Recognition of a cupin strand surface by a small designed protein

An exposed sheet poses a mixed chemical problem. Its nonpolar side chains invite burial, but they lie among charged groups and backbone amides that give up water only at a cost. The target here, a cupin type-2 domain-containing protein, offered such a surface to an 80-residue minibinder.

Target sequence: MKTYMETSFGSLEPLLEHEGKLVAELATFHKEGRSHTHDDWEICYVIKGEGIIISGENKHGVKEGSVVLIPPKTGHWMIQSGDKELKILLVYSKNR

Starting binder sequence: EEEEEESRLYRVEAEIVLEFPFKDKEEAEEFERSLRNVIRKAYEESDDKDDRGVFELNLKENDDGSYTIELIIRHPKKVN

Here is the predicted structure of the unmutated complex.
């Protein structure tokens, strides 16, 4: 499992794996992220900051405490707003 | 008719349940501890501690003798 990684939008910190698959990571955004997809459900729990989470055609305004559920194979990305970093706990669940 | 709008708080509970299967109880317990630590780390970094009831972890024994770690994520509704 990779450890902390700087990205173009901020950073990713893997926190937990199960059977070689990522289960949880901490994402920090200083600017707009890039769209991507994956086969797992992704649950986003905003722990700091505010912004927008885009999932498919939906835009979710989020702040500390917000929960957004991203279905499998759905294009998504995050946009930081305001002065604070947007920090999100990401939890992945097996696609079913 | 309209005067009852404030007589009771509306509560619509939304839950998301994730299940992580294990054959071995010790492995399930280790995973549960690890995931609980992840959640604790997230809460410690939060500016608002009022969300501490969002995550619940349960260990369940299945009928076939295997185990499931259940993560329940509650999206709380405002209490009016």
């Amino acid at each position: 499992m990779k450890t902390y990684m700087e990205t173009s939008f901020g950073s990713l910190e893997p926190l937990l794996e199960h059977e070689g698959k990522l289960v949880a990571e901490l994402a920090t955004f200083h600017k707009e992220g890039r769209s991507h997809t994956h086969d797992d459900w992704e649950i986003c729990y905003v722990i700091k900051g505010e912004g927008i989470i885009i999932s498919g055609e939906n835009k979710h305004g989020v702040k500390e405490g917000s929960v957004v559920l991203i279905p499998p194979k759905t294009g998504h990305w995050m946009i930081q707003s305001g002065d604070k970093e947007l920090k999100i706990l990401l939890v992945y669940s097996k696609n079913r | 008719e309209e005067e009852e709008e404030e007589s009771r708080l509306y509560r619509v509970e939304a839950e998301i349940v994730l299940e992580f299967p294990f054959k071995d109880k010790e492995e399930a317990e280790e995973f549960e501890r690890s995931l609980r630590n992840v959640i604790r780390k997230a809460y410690e970094e939060s500016d608002d501690k009022d969300d501490r009831g969002v995550f619940e972890l349960n260990l369940k024994e299945n009928d076939d003798g295997s185990y499931t770690i259940e993560l329940i994520i509650r999206h709380p509704k405002k209490v009016n």

All structures and effects on binding came from computational prediction, not from laboratory measurement. Each mutant of the binder was compared with the incumbent, the best design up to that point, which at first was the starting sequence.

With E19R and F20M, predicted binding worsened greatly. In the binder's second strand, Glu19 had grazed target Arg96 and Phe20 had packed against target Val23. The mutant could not be placed reliably. Charge repulsion and the loss of a flat ring were both plausible causes.

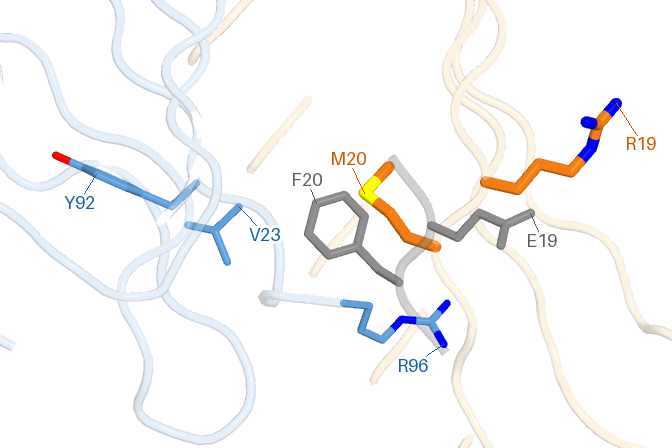
E19R and F20M overlaid on the earlier pose near target Val23, Tyr92 and Arg96, with old side chains gray, new ones orange and target residues blue. Throughout, dashed lines are the polar contacts of just the one model drawn; only those that persist from model to model count as bonds in the text.

With E27M, E45K and H75R installed, the design was predicted to be an inferior binder. In the binder's helix, Glu27 had brushed target His18 and Glu45 had formed a salt bridge with target Lys87, while the loop residue His75 had rested on target Val67. No dependable pose emerged, but lysine at 45 would presumably have turned an attraction into a repulsion.

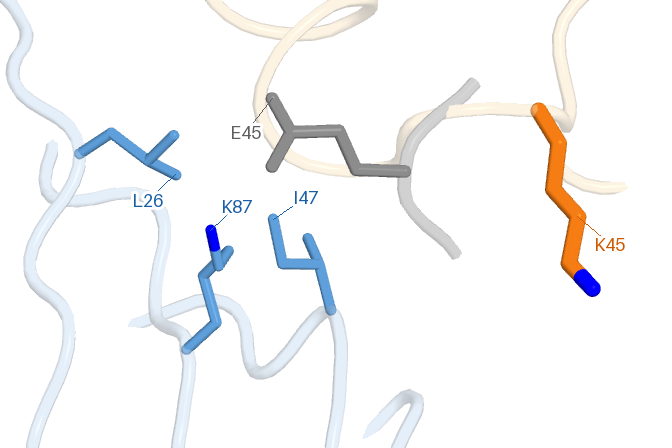
E45K overlaid on the earlier pose beside target Leu26, Ile47 and Lys87.

When I16K, L18Q and E27I were examined, computed binding was sharply diminished. Binder Ile16 and Leu18, both in the second strand, had covered target Leu69, Ile43 and Ser93. The mutant's position was uncertain. Polar groups on this largely hydrophobic patch probably cost more in desolvation than they returned, although the helix mutation could not be excluded.

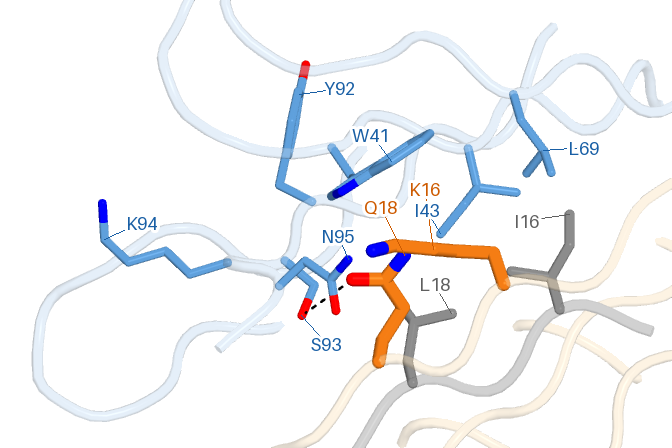
I16K and L18Q with target Trp41, Ile43, Leu69 and Ser93.

For E45A and D47L, the predicted verdict was a loss. These removed the binder carboxylates that had paired with target Lys87 and Lys84, respectively. Aliphatic side chains could replace neither salt bridge, a likely explanation, though the model found no trustworthy pose to confirm it.

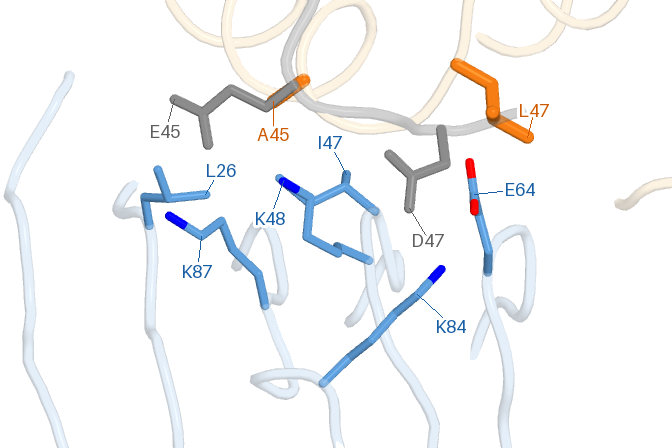
E45A and D47L overlaid on the earlier pose near target Glu64, Lys84 and Lys87.

The mutant carrying E19D and E27L was expected to bind far less tightly than the incumbent. Its placement was unresolved. The two binder glutamates had made only glancing contact with target Arg96 and His18, so the contacts did not explain a loss this large.

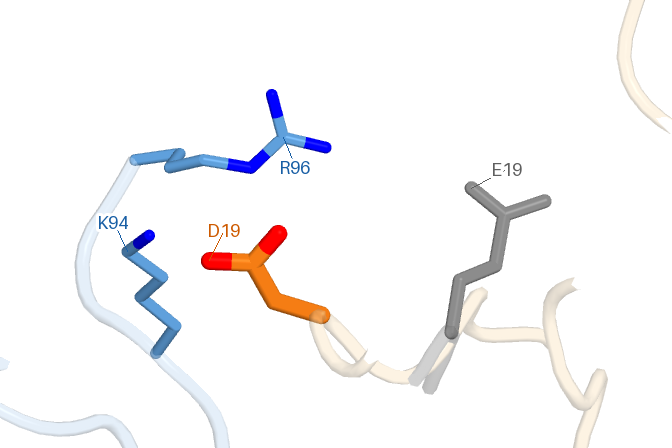
E19D overlaid on the earlier pose near target Lys94 and Arg96.

Modelled binding with F20L and Y43W worsened. Binder Phe20 had lain against target Val23, and Tyr43, in the binder's helix, against target Tyr45. One side chain became smaller and the other bulkier. Either might have spoiled the fit, and no convincing pose was available to distinguish them.

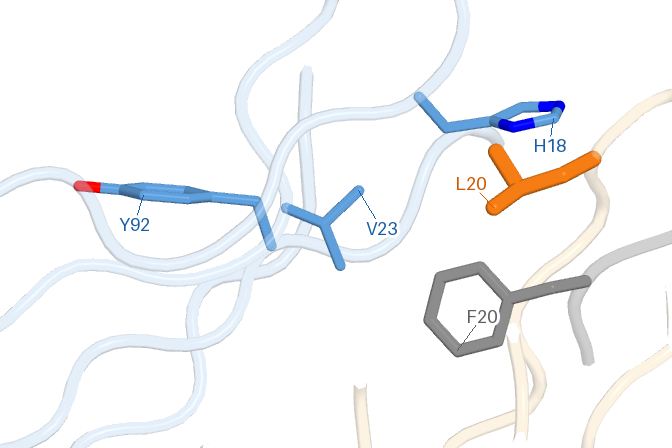
F20L with target His18, Val23 and Tyr92.

With F20Y and Y43Q in place, the design was predicted to be a far superior binder. Binder Tyr20 kept the packing on target Val23 and added a hydrogen bond to the backbone of target Tyr92. Binder Gln43 both packed against target Tyr45 and hydrogen-bonded to it. Each mutation thus added a directional interaction while preserving contact, which apparently outweighed the lost salt bridge between binder Lys41 and target Glu13. The pair was carried forward as the incumbent.

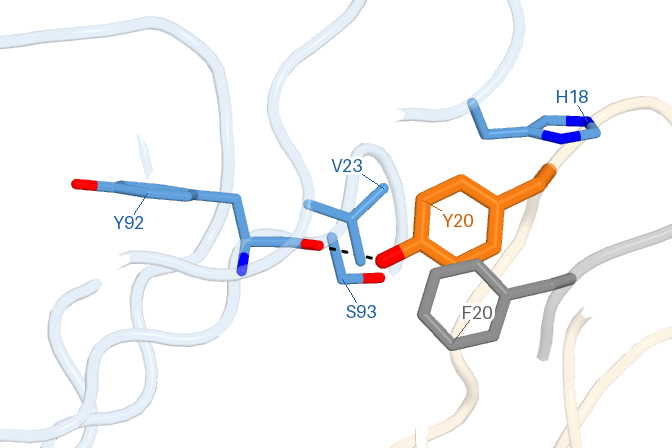
F20Y with target His18, Val23, Tyr92 and Ser93.

On examination of F22T, L35V and V38W, predicted binding was greatly diminished. Binder Phe22, in the second strand, had packed on target His18, and the helix residues Leu35 and Val38 on target Leu16 and Leu15. The complex lost any well-defined arrangement. Shrinking two side chains while enlarging another probably disrupted the match between the surfaces.

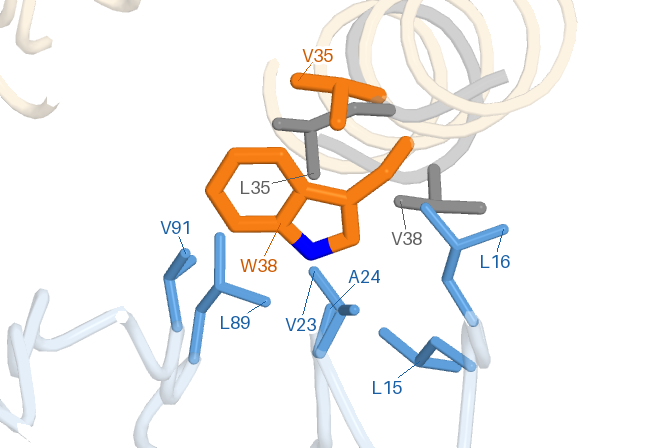
L35V and V38W overlaid on the earlier pose near target Leu15, Leu16 and Leu89.

P21N and F22T together registered a large computed loss. Binder Pro21 had made a backbone hydrogen bond to target His18, against which binder Phe22 packed. Neither replacement kept a stable contact. The binder shifted, and the hydrogen bonds from its Tyr20 and Gln43 disappeared, suggesting that this stretch of strand helped to position the wider interface.

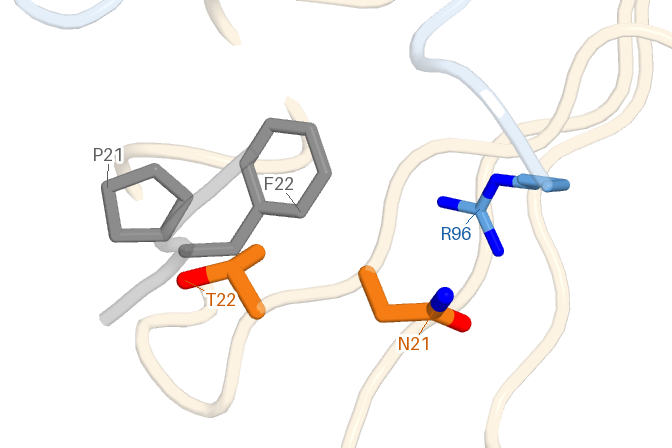
P21N and F22T near target Arg96, with the old binder overlaid on the new pose.

The mutant with P21L and V38E was predicted to bind less tightly. Binder Leu21 retained the backbone bond to target His18, and Glu38 still touched target Leu15, but the pose moved and binder Ile39 left target Leu89. A carboxylate among leucines was a plausible liability, as was the loss of proline's rigidity.

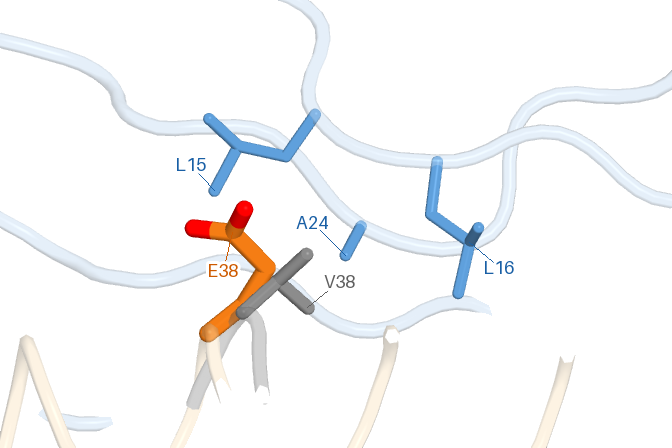
V38E with target Leu15, Leu16 and Ala24.

With Y20T and E27K, predicted binding improved. Binder Thr20 gave up the tyrosine's contacts, instead making a backbone hydrogen bond to target His18 and packing on target Glu19. Binder Lys27 had no persistent partner, but the repulsion between the former Glu27 and target Glu19 was gone. In the shifted pose, binder Val12 and Ala14 reached target Val67 and Ile43, and binder Glu15 made a backbone bond to target Ser93. Charge relief or the rearrangement could have supplied the gain. Both mutations passed into the incumbent.

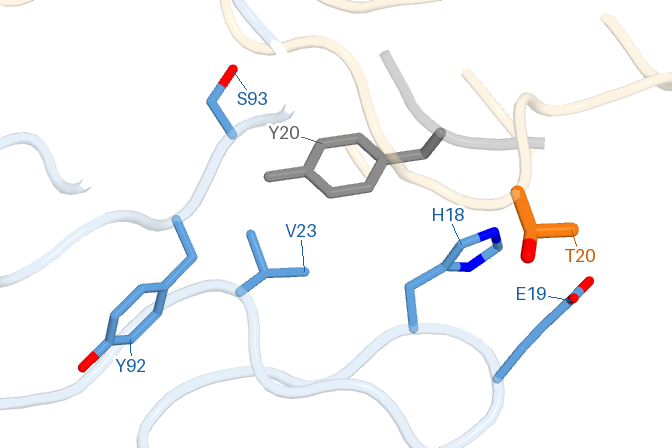
Y20T with target His18, Glu19, Val23 and Tyr92.

Once Q43M, D47K and D48R were installed, the design was expected to be an inferior binder. Binder Met43 packed on target Tyr45 without the hydrogen bond. In the following loop, binder Lys47 forfeited the salt bridge to target Lys84, while Arg48 lost a backbone bond to target Glu64 and brought positive charge near target Lys63. The pose shifted, and the new packing elsewhere apparently failed to repay these polar losses.

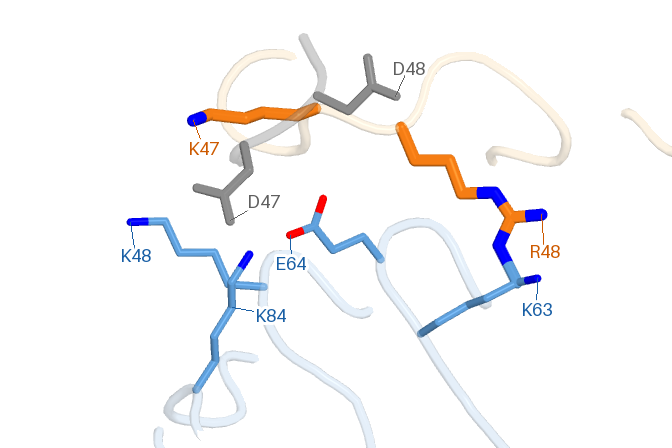
D47K and D48R with target Lys48, Lys63, Glu64 and Lys84.

When T20Y, V38I and G53P were examined, modelled binding was enhanced. The restored binder Tyr20 packed on target His18 and Val23 and again bonded to the Tyr92 backbone. Where binder Val38 had met only target Leu15, isoleucine also reached Leu16, Ala24 and Leu89. Binder Pro53, in a loop, exchanged glycine's backbone bond to target Tyr45 for packing on Tyr45, Gly65 and Val67. The pose changed again, with binder Ser7 and Arg8 bonding to target Lys94 and Ser93. Fuller nonpolar contact probably helped, though no mutation could be credited alone. All three were kept in the new incumbent.

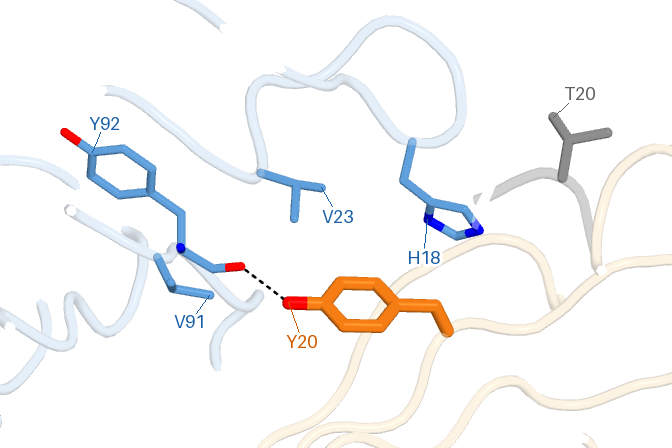
T20Y with target His18, Val23, Val91 and Tyr92, the old binder overlaid on the new pose.

For S7E, Y20W and D47K, the computed verdict was neutral. Binder Trp20 preserved the bond to the target Tyr92 backbone and extended its packing to Val91 and Ser93. However, binder Glu7 lost the loop serine's hydrogen bonds to target Ser93 and Lys94, and binder Lys47 lost both the salt bridge to target Lys84 and a repulsion with Glu64. Gains and losses may have cancelled in the shifted pose. The incumbent stayed.

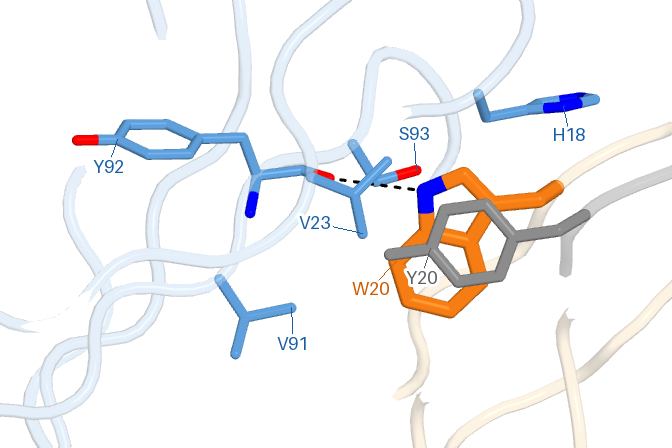
Y20W with target His18, Val23, Val91, Tyr92 and Ser93.

The mutant bearing Y20R and H75S was predicted to bind less tightly. Binder Arg20 made only a backbone bond to target His18, giving up the ring's packing and the bond to target Tyr92. Binder Ser75 merely skimmed target Val67, whereas histidine had bonded to the target Gly65 backbone, and the pose moved. Because threonine had made a similar trade at position 20 in an improved design, loss of the ring was not a sufficient explanation.

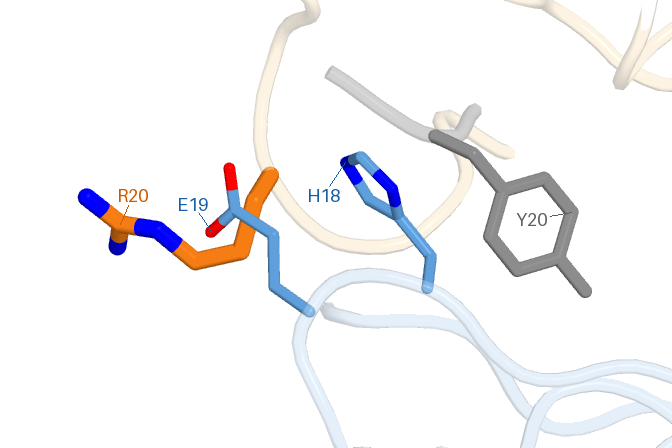
Y20R with target His18 and Glu19, the old binder overlaid on the new pose.

With R8D and I38Q, computed binding worsened markedly. Arg8, in the binder's first strand, had packed on target Arg96 and made a backbone bond to Ser93; aspartate held no lasting contact despite its complementary charge. Binder Gln38 kept only target Leu15 from the hydrophobic cluster, and binder Leu9 left target Trp41 and Ile43. Two separate anchors seemed to have loosened at once.

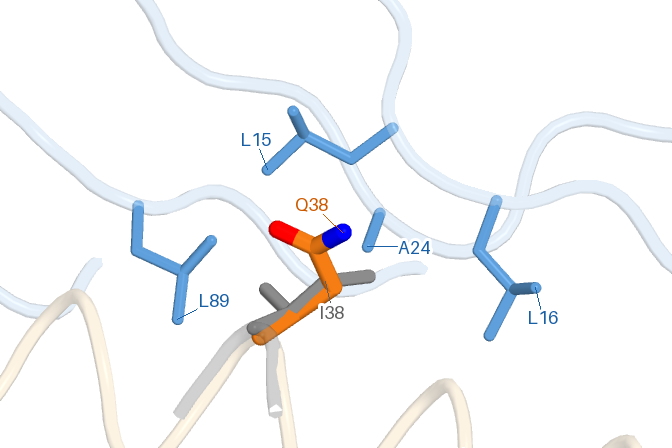
I38Q with target Leu15, Leu16, Ala24 and Leu89.

With E5R and F22N installed, the design was predicted to be an inferior binder. The binder's loop residue Glu5 had scarcely reached target His18 and Glu19, and arginine found no regular partner. Binder Asn22 abandoned the packing on target His18 and only grazed Glu19. As the pose shifted, binder Ser7 and Arg8 lost backbone bonds. The result was consistent with a need for the phenyl ring, although no mutant changed position 22 alone.

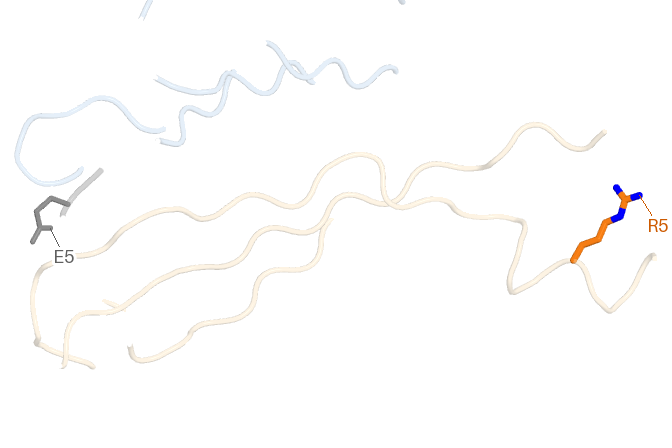
E5R with the old binder overlaid on the new pose and no target residue close enough to draw.

The best design overall differed from the start by F20Y, E27K, V38I, Y43Q and G53P. It was predicted to bind far better than the starting sequence, with a confidently modelled interface.

Final binder sequence: EEEEEESRLYRVEAEIVLEYPFKDKEKAEEFERSLRNIIRKAQEESDDKDDRPVFELNLKENDDGSYTIELIIRHPKKVN

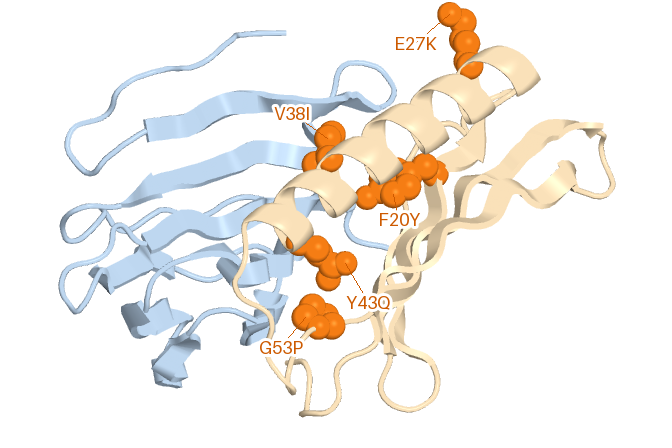
The final complex, with the target pale blue, the binder pale orange and the side chains that differ from the start as orange spheres.

The predictions favored close nonpolar packing bordered by well-placed polar groups, with the caution that every mutant combined several changes. Binder Leu9, Ile16 and Leu18 covered the patch around target Ile43 and Leu69. Phe22 and Phe31 met target His18, and Leu35 and a medium-sized aliphatic residue at 38, best represented by isoleucine, met the patch around target Leu16. At binder position 20, the models favored a ring able to donate a hydrogen bond to the target Tyr92 backbone, although threonine served in a different pose. Gln43 and Pro53 suited target Tyr45.

Around this core, the predictions favored keeping binder Ser7 and Arg8 against target Ser93 and Lys94, Pro21 beside target His18, and His75 beside target Gly65. They also favored carboxylates at binder positions 45 and 47, facing target Lys87 and Lys84, though lysine at 47 was tolerated in one combination. The changes to avoid, as modelled, were polar residues at binder positions 16, 18 and 38, tryptophan at 38, small polar replacements for Phe22, and added positive charge facing the target's lysines.